The target is a polyhydroxyalkanoic acid system protein from Gammaproteobacteria, with the sequence: MIRGRLMSHIQIRRHHNMDEVHLRTMTEELGQKLKAKFGGEYHLEENIVHYTYHSADAKVSFNETTVSVDVKLGLLMMAFKGMIESEVNNYLDEHVT

The starting binder is an antibody Fv with these heavy and light variable domains: VH: QVQLQESGPGLVKPSETLSLTCTVSGFTEKYLMDHWVRQAPGKGLEWLGVILQGRPPVYNTPFTSRLTISVDTSKNQFSLKLSSVTAADTAVYYCARANIMFDVHWGQGTLVTVSS VL: EIVLTQSPDFQSVTPKEKVTITCRASQSIRNQLHWYQQKPDQSPKLLIKHASTLVSGIPSRFSGSGSGTDFTLTINSLEAEDAATYYCQQTFTLPVTFGQGTKLEIK

This is the structural model for those sequences.
Amino acid sequence: MIRGRLMSHIQIRRHHNMDEVHLRTMTEELGQKLKAKFGGEYHLEENIVHYTYHSADAKVSFNETTVSVDVKLGLLMMAFKGMIESEVNNYLDEHVT
Amino acid sequence: QVQLQESGPGLVKPSETLSLTCTVSGFTEKYLMDHWVRQAPGKGLEWLGVILQGRPPVYNTPFTSRLTISVDTSKNQFSLKLSSVTAADTAVYYCARANIMFDVHWGQGTLVTVSS
Amino acid sequence: EIVLTQSPDFQSVTPKEKVTITCRASQSIRNQLHWYQQKPDQSPKLLIKHASTLVSGIPSRFSGSGSGTDFTLTINSLEAEDAATYYCQQTFTLPVTFGQGTKLEIK
Repeated sequence: MIRGRLMSHIQIRRHHNMDEVHLRTMTEELGQKLKAKFGGEYHLEENIVHYTYHSADAKVSFNETTVSVDVKLGLLMMAFKGMIESEVNNYLDEHVT
Repeated sequence: QVQLQESGPGLVKPSETLSLTCTVSGFTEKYLMDHWVRQAPGKGLEWLGVILQGRPPVYNTPFTSRLTISVDTSKNQFSLKLSSVTAADTAVYYCARANIMFDVHWGQGTLVTVSS
Repeated sequence: EIVLTQSPDFQSVTPKEKVTITCRASQSIRNQLHWYQQKPDQSPKLLIKHASTLVSGIPSRFSGSGSGTDFTLTINSLEAEDAATYYCQQTFTLPVTFGQGTKLEIK
């Protein structure tokens, strides 16, 4: 059995070639879109969006090379893990270059 | 719009199995949670269990040994079987369907009486 | 299991007055608290979802507030048709649970 990181149920990393201004704009827009679509709450730090809905806690962050998404899921939300993971990958495919 | 309707026998003898079907009509989205809830006469609402797309059902603890929830996606139906019933299982049984954003629809309810 | 405790169990109220019903959860459920109205021989009718979101078609005299463990349903100016039993429900974790109900009657 391979022991991976067990702190988050979804962990996605994507390399990017984007500047800081573009990345910050993307993460602010993401927070706004998630709240508009699902409700919940978000707050922004300089390079981080924290979003919560139900028992899902998502952290979207970036550094110089990488966009990172980490999602913790409560028991009920685990049933939707595959859907959430697919939606995150689709979003990153569309917005990260 | 989504409509739910419970169907099944209104009278069940003690020790037998209560069997109900919820038929869903109208357009529904993906990632649905299908619930059963009951209400004994003059009492509050009691959640029985849920089945989520592609996952095993989850039952309320008092019912784990007696309750089976199943789905027939080809008929857009989900079902409840409660074995070894007693008079305490006399109730109105409701089905309900919700999505992840808690857009929920309830059936009208069907009374099931457990009596000899 | 998360226990939801409503207060009061019963309330008799004069029309046009403000009514407040509370629901307390035994542990945090964030905003995953929903309010229902149920009249005799009818299925539950959703009024408020996610603590404070008014469901489409529900009169604006209904409102909800709270998060975590303490939640309130408010009827701002009671109408005669609001006589019913009200339930809170949490969907934060399984098993889903309901409050014991609050019966509201018109004087």

Residues are numbered sequentially along each chain, not by an antibody scheme, and the binder's are marked heavy or light. All structures, and the effect of every mutation, are computed rather than measured.

The site has two parts. A largely hydrophobic, helical stretch of the target runs from L75 to I84, with F38 nearby, and mostly faces the heavy chain. A more polar segment of strand and loop, Y53 to D57, mostly faces the light chain. There, light R30 forms a salt bridge with target D57, and several light-chain residues gather around target H54.

## Design 1: heavy Y31R and L52I

In the starting design, heavy Y31 in CDR-H1 rests against target F80 and M83, and heavy L52 in CDR-H2 touches target A79 and F80. They become arginine and isoleucine.

The calculation rates the pair about level with the start, which remains the best design so far. Heavy R31 keeps only target M83, and heavy I52 only target F80. Either the lost contacts matter little here, or the new side chains compensate in a way the contacts do not show.

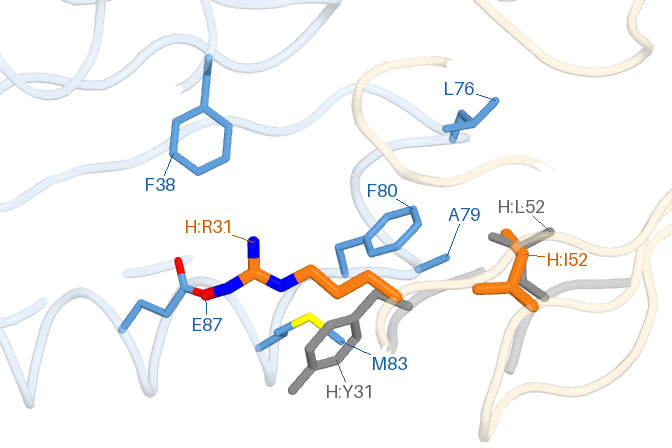
Heavy Y31R and L52I near target A79, F80 and M83, with old side chains in gray, new ones in orange and target residues in blue. Each close-up shows one of several predicted models, with close polar atoms joined by dashes; some don't hold up in repeat predictions, and the text doesn't count them.

## Design 2: heavy L32Y and M101R

Heavy L32 in CDR-H1, which has no steady contact with the target, becomes tyrosine. Heavy M101 in CDR-H3, which lies against target F38, becomes arginine.

This design is predicted to bind more tightly, and both mutations are carried forward. Heavy Y32 only grazes target A79 and F80, while heavy R101 still meets target F38, as arginine's long stem and flat tip allow. Nearby, heavy Y31 gains target G82, heavy M33 gains target L76 and heavy L52 gains target L75, while heavy R55 leaves target A79. The loops may be settling better against the helical patch, but neither mutation can be credited alone.

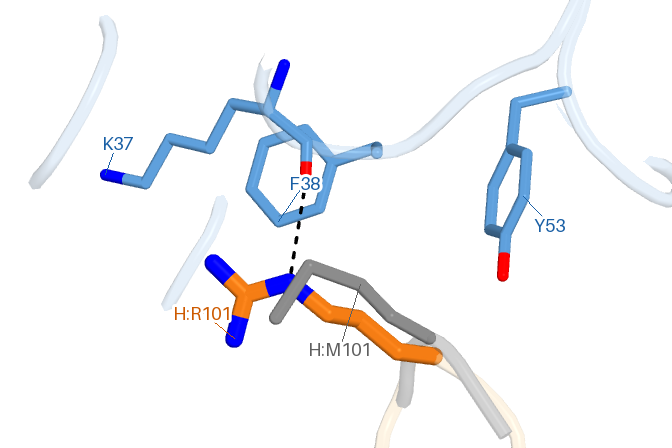
Heavy M101R beside target K37, F38 and Y53.

## Design 3: heavy R101W

The newly placed heavy R101, in contact with target F38, is exchanged for tryptophan.

The change is strongly disfavored by the calculation, and design 2 stays the best so far. No reliable pose emerges, so there are no new contacts to read. Methionine and arginine are both flexible and unbranched, which suggests that a rigid double ring fits poorly here, even with an aromatic neighbor.

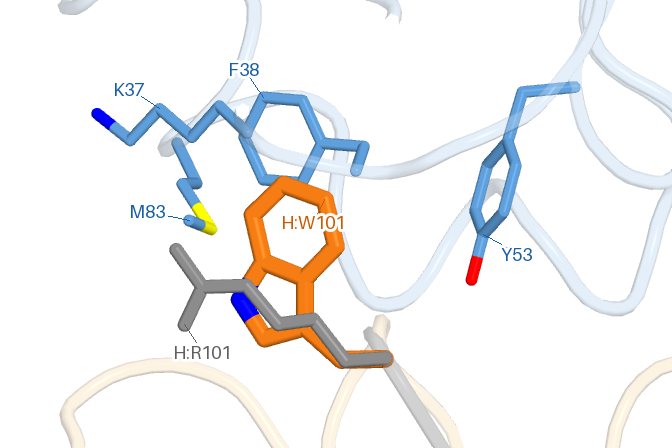
Heavy R101W laid onto the earlier design's pose, with target K37, F38, Y53 and M83.

## Design 4: heavy M33L and light T93P

Leucine replaces heavy M33, a CDR-H1 residue touching target L76 and F80. Proline replaces light T93 in CDR-L3, which makes no consistent target contact.

The pair underperforms in silico and is dropped. Heavy L33 keeps both partners and adds target A79, and light P93 stays clear of the target, so the contacts do not explain the decline. Leucine's branching may fit awkwardly, or proline may constrain a loop whose neighboring residues do meet the target.

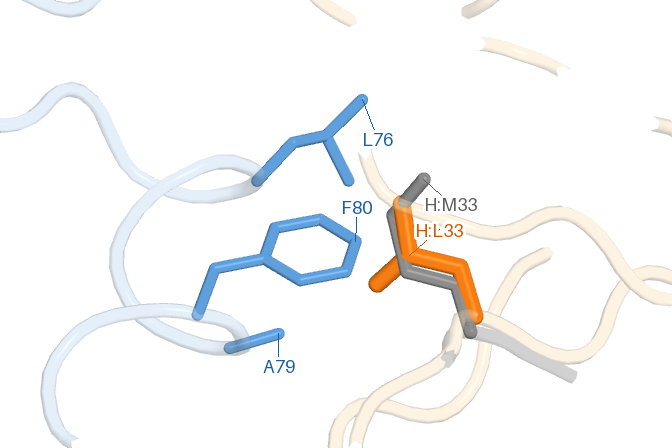
Heavy M33L with target L76, A79 and F80.

## Design 5: heavy Y31F

In the best design so far, heavy Y31 lies against target F80, G82 and M83. Phenylalanine keeps its ring and removes only the hydroxyl.

The variant is predicted to bind far more weakly, so tyrosine stays. The binder can no longer be placed on the target with confidence. Since arginine is tolerated in design 1, this position may need a polar tip, perhaps to face water at the rim of the patch. No hydrogen bond from the hydroxyl to the target is seen.

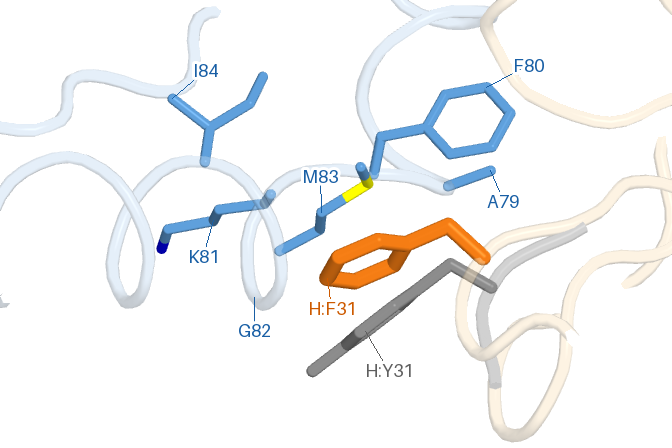
Heavy Y31F laid onto the earlier design's pose, near target F80, G82 and M83.

## Design 6: heavy I100L

Heavy I100 in CDR-H3 sits among target F38, M77, F80 and M83, and its backbone forms a hydrogen bond with target Y53. Leucine has the same atoms but branches one carbon farther out.

The calculation heavily disfavors the swap, and it is not kept. With no dependable pose, the cause is uncertain. Isoleucine's branch next to the backbone may both fit this hydrophobic cluster and steady the loop.

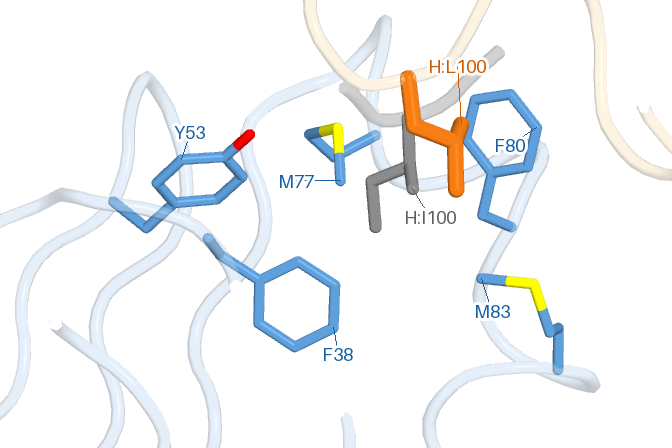
Heavy I100L among target F38, Y53, M77, F80 and M83.

## Design 7: heavy R101W and light Q32Y

Tryptophan again replaces heavy R101 next to target F38. This time light Q32, a CDR-L1 residue resting on target H54, also becomes tyrosine.

This design underperforms design 2 by a wide margin in silico and is set aside. Its placement on the target is unresolved. Heavy R101W does similar damage alone, so the result shows only that light Y32 does not rescue it.

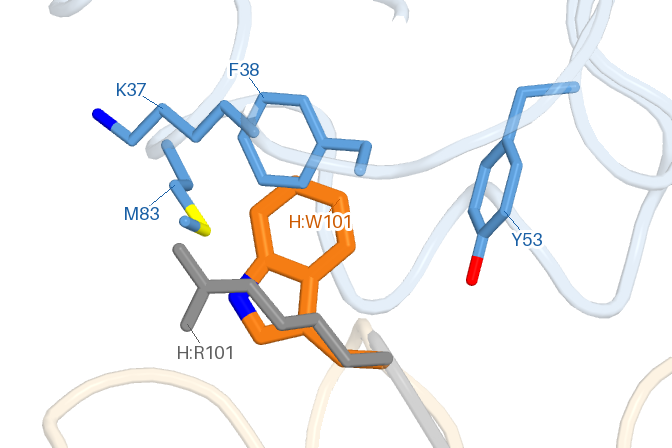
Heavy R101W overlaid on the earlier design's pose, beside target K37, F38, Y53 and M83.

## Design 8: heavy L52F and light L94Y

Two leucines become aromatic. Heavy L52 touches target L75 and A79, and light L94 in CDR-L3 touches target L75 and L76.

Much weaker binding is predicted, and both leucines stay. The calculation finds no convincing arrangement of the complex. Both positions border target L75, so larger rings could crowd that spot, though either mutation might be responsible alone.

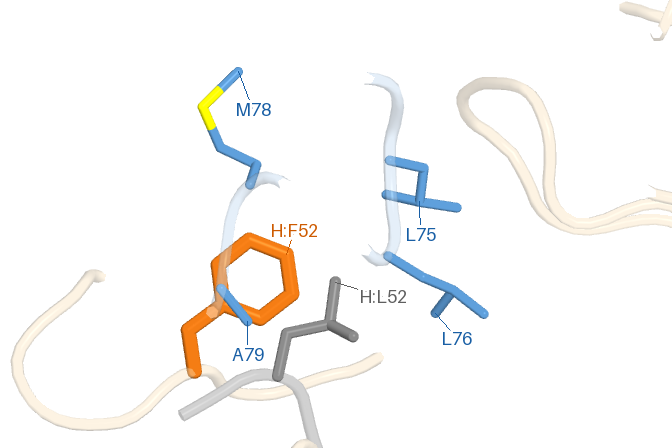
Heavy L52F with target L75, L76, M78 and A79.

## Design 9: heavy M33T

Heavy M33, lying against target L76 and F80, is shortened to threonine with no other change.

The mutation is strongly favored by the calculation, and joins heavy L32Y and M101R in the best design so far. Heavy T33 touches the same target residues, and heavy V58 now reaches target L75. A plausible reading is that the compact side chain lets the helical patch sit closer. Threonine also has less flexibility to lose on binding than methionine or the leucine of design 4.

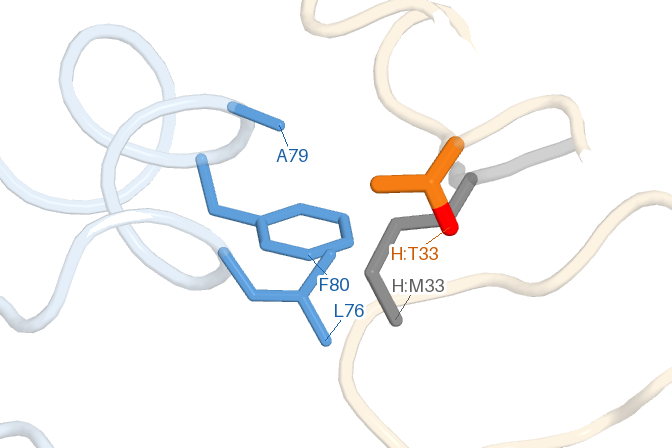
Heavy M33T beside target L76, A79 and F80.

## Design 10: light Q32H and F92W

Light Q32 contacts target H54, and light F92 in CDR-L3 covers target H54 and S55. They become histidine and tryptophan.

In silico, the pair greatly underperforms design 9 and is discarded. Light W92 keeps the same partners, while light H32 touches target Y53 and H54 and hydrogen-bonds to the latter's backbone. Light H50 gains a hydrogen bond to target H54, and heavy I100 reaches target I84. However, light R30 and the backbone of light T91 both lose their hydrogen bonds to target H54. The bulkier rings may displace this target loop, at a cost the added contacts do not repay.

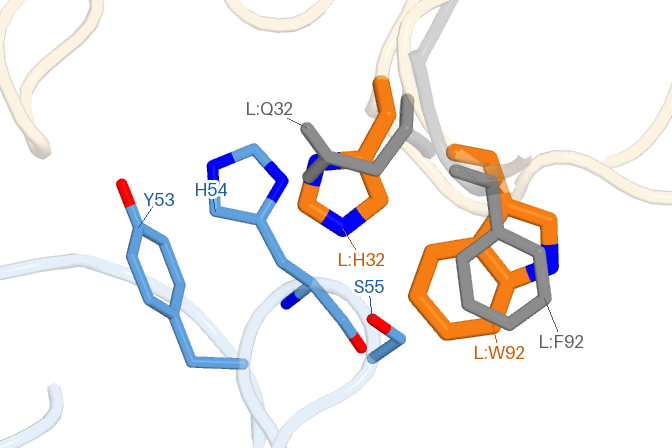
Light Q32H and F92W around target Y53, H54 and S55.

## Design 11: heavy Y32V and light Q32N

Heavy Y32, which just brushes target A79 and F80, becomes valine. Light Q32, against target H54, shortens to asparagine.

Predicted binding is essentially unchanged, and design 9 remains the best so far. Heavy V32 brushes the same residues, hinting that a ring is not essential there. Light N32 still touches target H54 and adds a hydrogen bond to its backbone. Light H50 also gains packing and a hydrogen bond with that histidine, while light T91 loses its backbone bond to it. These exchanges may roughly cancel.

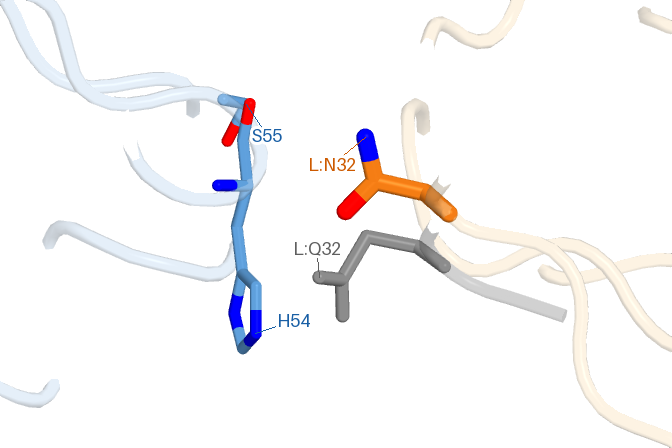
Light Q32N with target H54 and S55.

## Design 12: light Q32V and F92L

Valine replaces light Q32 at target H54, and leucine replaces light F92 at target H54 and S55.

The design outperforms design 9 in silico, and both mutations are kept. Light V32 still touches target H54, whereas light L92 touches only target S55. Light T91 keeps its backbone hydrogen bond to target H54 and gains another to the same residue. In contrast to design 10, smaller side chains may leave the histidine room to settle against light T91. The benefit belongs to the pair, since neither mutation is tested alone.

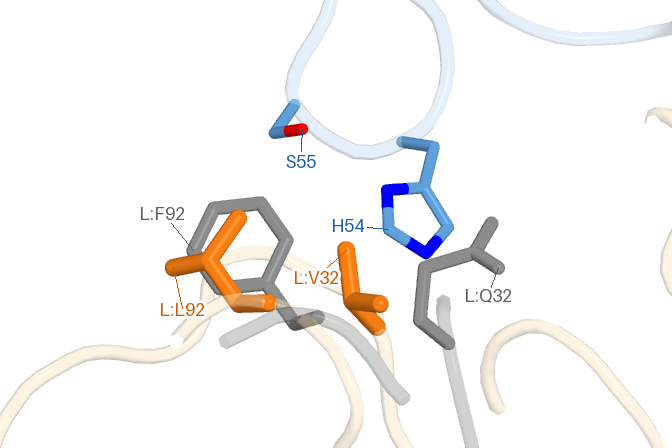
Light Q32V and F92L beside target H54 and S55.

## Design 13: heavy L52I

Heavy L52 now lies against target L75 and L76. Isoleucine, paired with another mutation in design 1, is tried by itself.

The calculation has no clear preference, so design 12 stands. Heavy I52 touches target A79 instead of the target leucines. This position seems to accept either aliphatic shape, unlike heavy position 100.

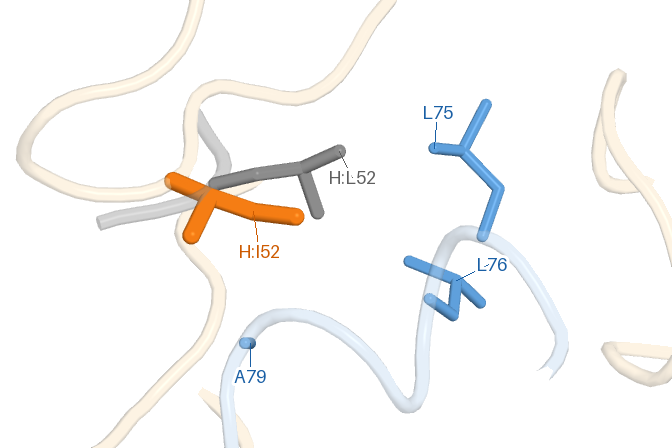
Heavy L52I near target L75, L76 and A79.

## Design 14: heavy Y32H and light V32K

Histidine replaces heavy Y32, at the fringe of target A79 and F80. Lysine replaces light V32, which rests on target H54.

This pair is predicted to bind much more weakly and is not carried forward. No trustworthy pose is available. A long, positively charged lysine could disturb the hydrogen bonds around target H54, especially with light R30 close by, but an effect of heavy H32 cannot be excluded.

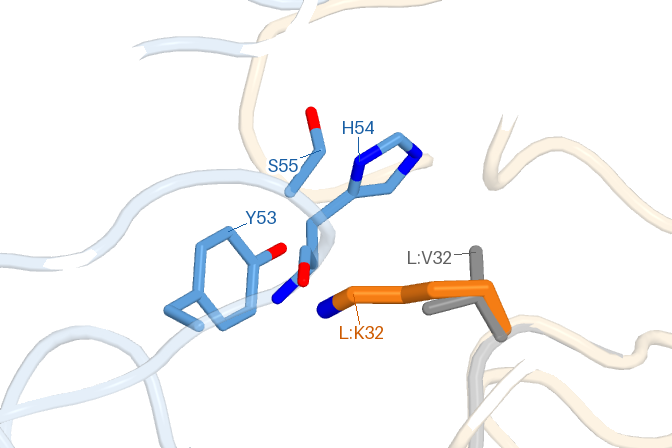
Light V32K laid onto the earlier design's pose, with target Y53, H54 and S55.

## Design 15: heavy Y31L

Heavy Y31, still touching target F80, G82 and M83, becomes leucine.

The calculation disfavors this by a large margin, and tyrosine is retained. Heavy L31 keeps target F80 and M83 but misses G82, and heavy L52 loses target L76. Both purely hydrophobic replacements at this position fare badly, while the design with arginine holds level. That supports the inference that reach and a polar end matter here.

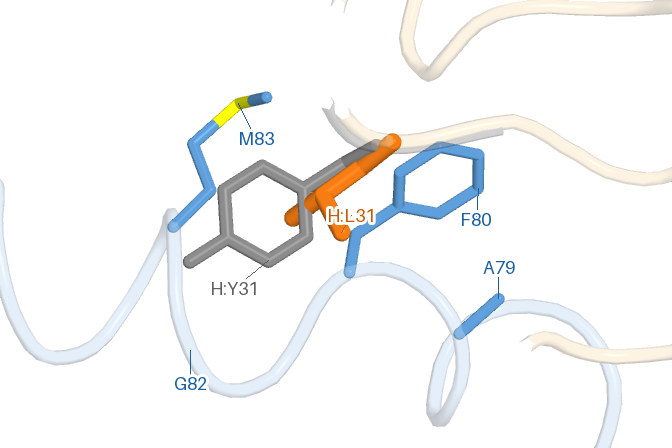
Heavy Y31L with target A79, F80, G82 and M83.

## Design 16: heavy I100Q

Heavy I100 now contacts target M77, F80, M83 and I84, with its backbone bonded to target Y53. It becomes glutamine.

Weaker binding is predicted, so isoleucine stays. Heavy Q100 preserves the backbone hydrogen bond and the contacts with target F80 and M83, but trades target M77 and I84 for F38. A polar amide probably suits this cluster less well. Leucine's larger setback, although on an earlier background, suggests that shape matters as well as hydrophobicity.

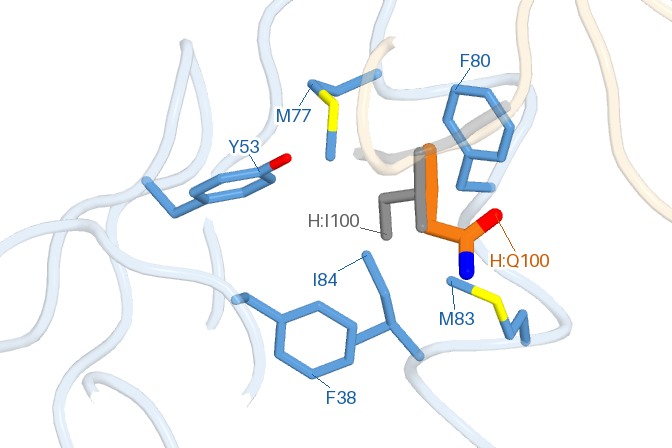
Heavy I100Q among target F38, Y53, M77, F80, M83 and I84.

## The final design and what the target favors

The best design overall is design 12, which carries heavy L32Y, M33T and M101R with light Q32V and F92L. It is predicted to bind far more tightly than the start, and its interface is modelled with confidence. Its sequence is: VH: QVQLQESGPGLVKPSETLSLTCTVSGFTEKYYTDHWVRQAPGKGLEWLGVILQGRPPVYNTPFTSRLTISVDTSKNQFSLKLSSVTAADTAVYYCARANIRFDVHWGQGTLVTVSS VL: EIVLTQSPDFQSVTPKEKVTITCRASQSIRNVLHWYQQKPDQSPKLLIKHASTLVSGIPSRFSGSGSGTDFTLTINSLEAEDAATYYCQQTLTLPVTFGQGTKLEIK

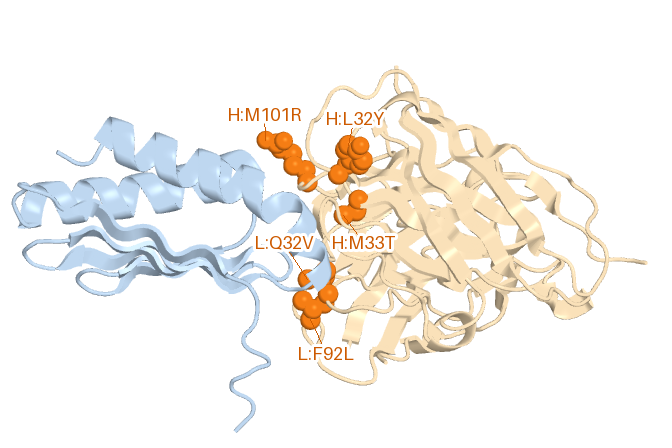
The whole final complex, with the target in pale blue, the binder in pale orange and side chains that differ from the start as orange spheres.

On the target's helical patch, the predictions favor closely fitted shapes. Heavy I100 links the two parts of the site, with its side chain among target M77, F80, M83 and I84 and its backbone bonded to target Y53. A compact threonine at heavy 33, against target L76 and F80, is the one gain traced to a single mutation. Heavy 31 appears to need a long side chain with a polar tip, such as tyrosine, and heavy 101 a flexible one, such as arginine, beside target F38. Leucines at heavy 52 and light 94 cover target L75 and L76, and isoleucine is tolerated at heavy 52.

Around target H54 and S55, the predictions favor valine at light 32 together with leucine at light 92. This pairing preserves the hydrogen bonds from light R30 and T91 to target H54, and the salt bridge from light R30 to target D57.

The calculations disfavor phenylalanine or leucine at heavy 31, leucine or glutamine at heavy 100, and tryptophan at heavy 101. Evidence from paired mutations also cautions against larger rings around target H54 or L75, against light V32K with heavy Y32H, and against heavy M33L with light T93P. On this surface, neither a conservative-looking swap nor an added contact is a dependable guide to predicted binding.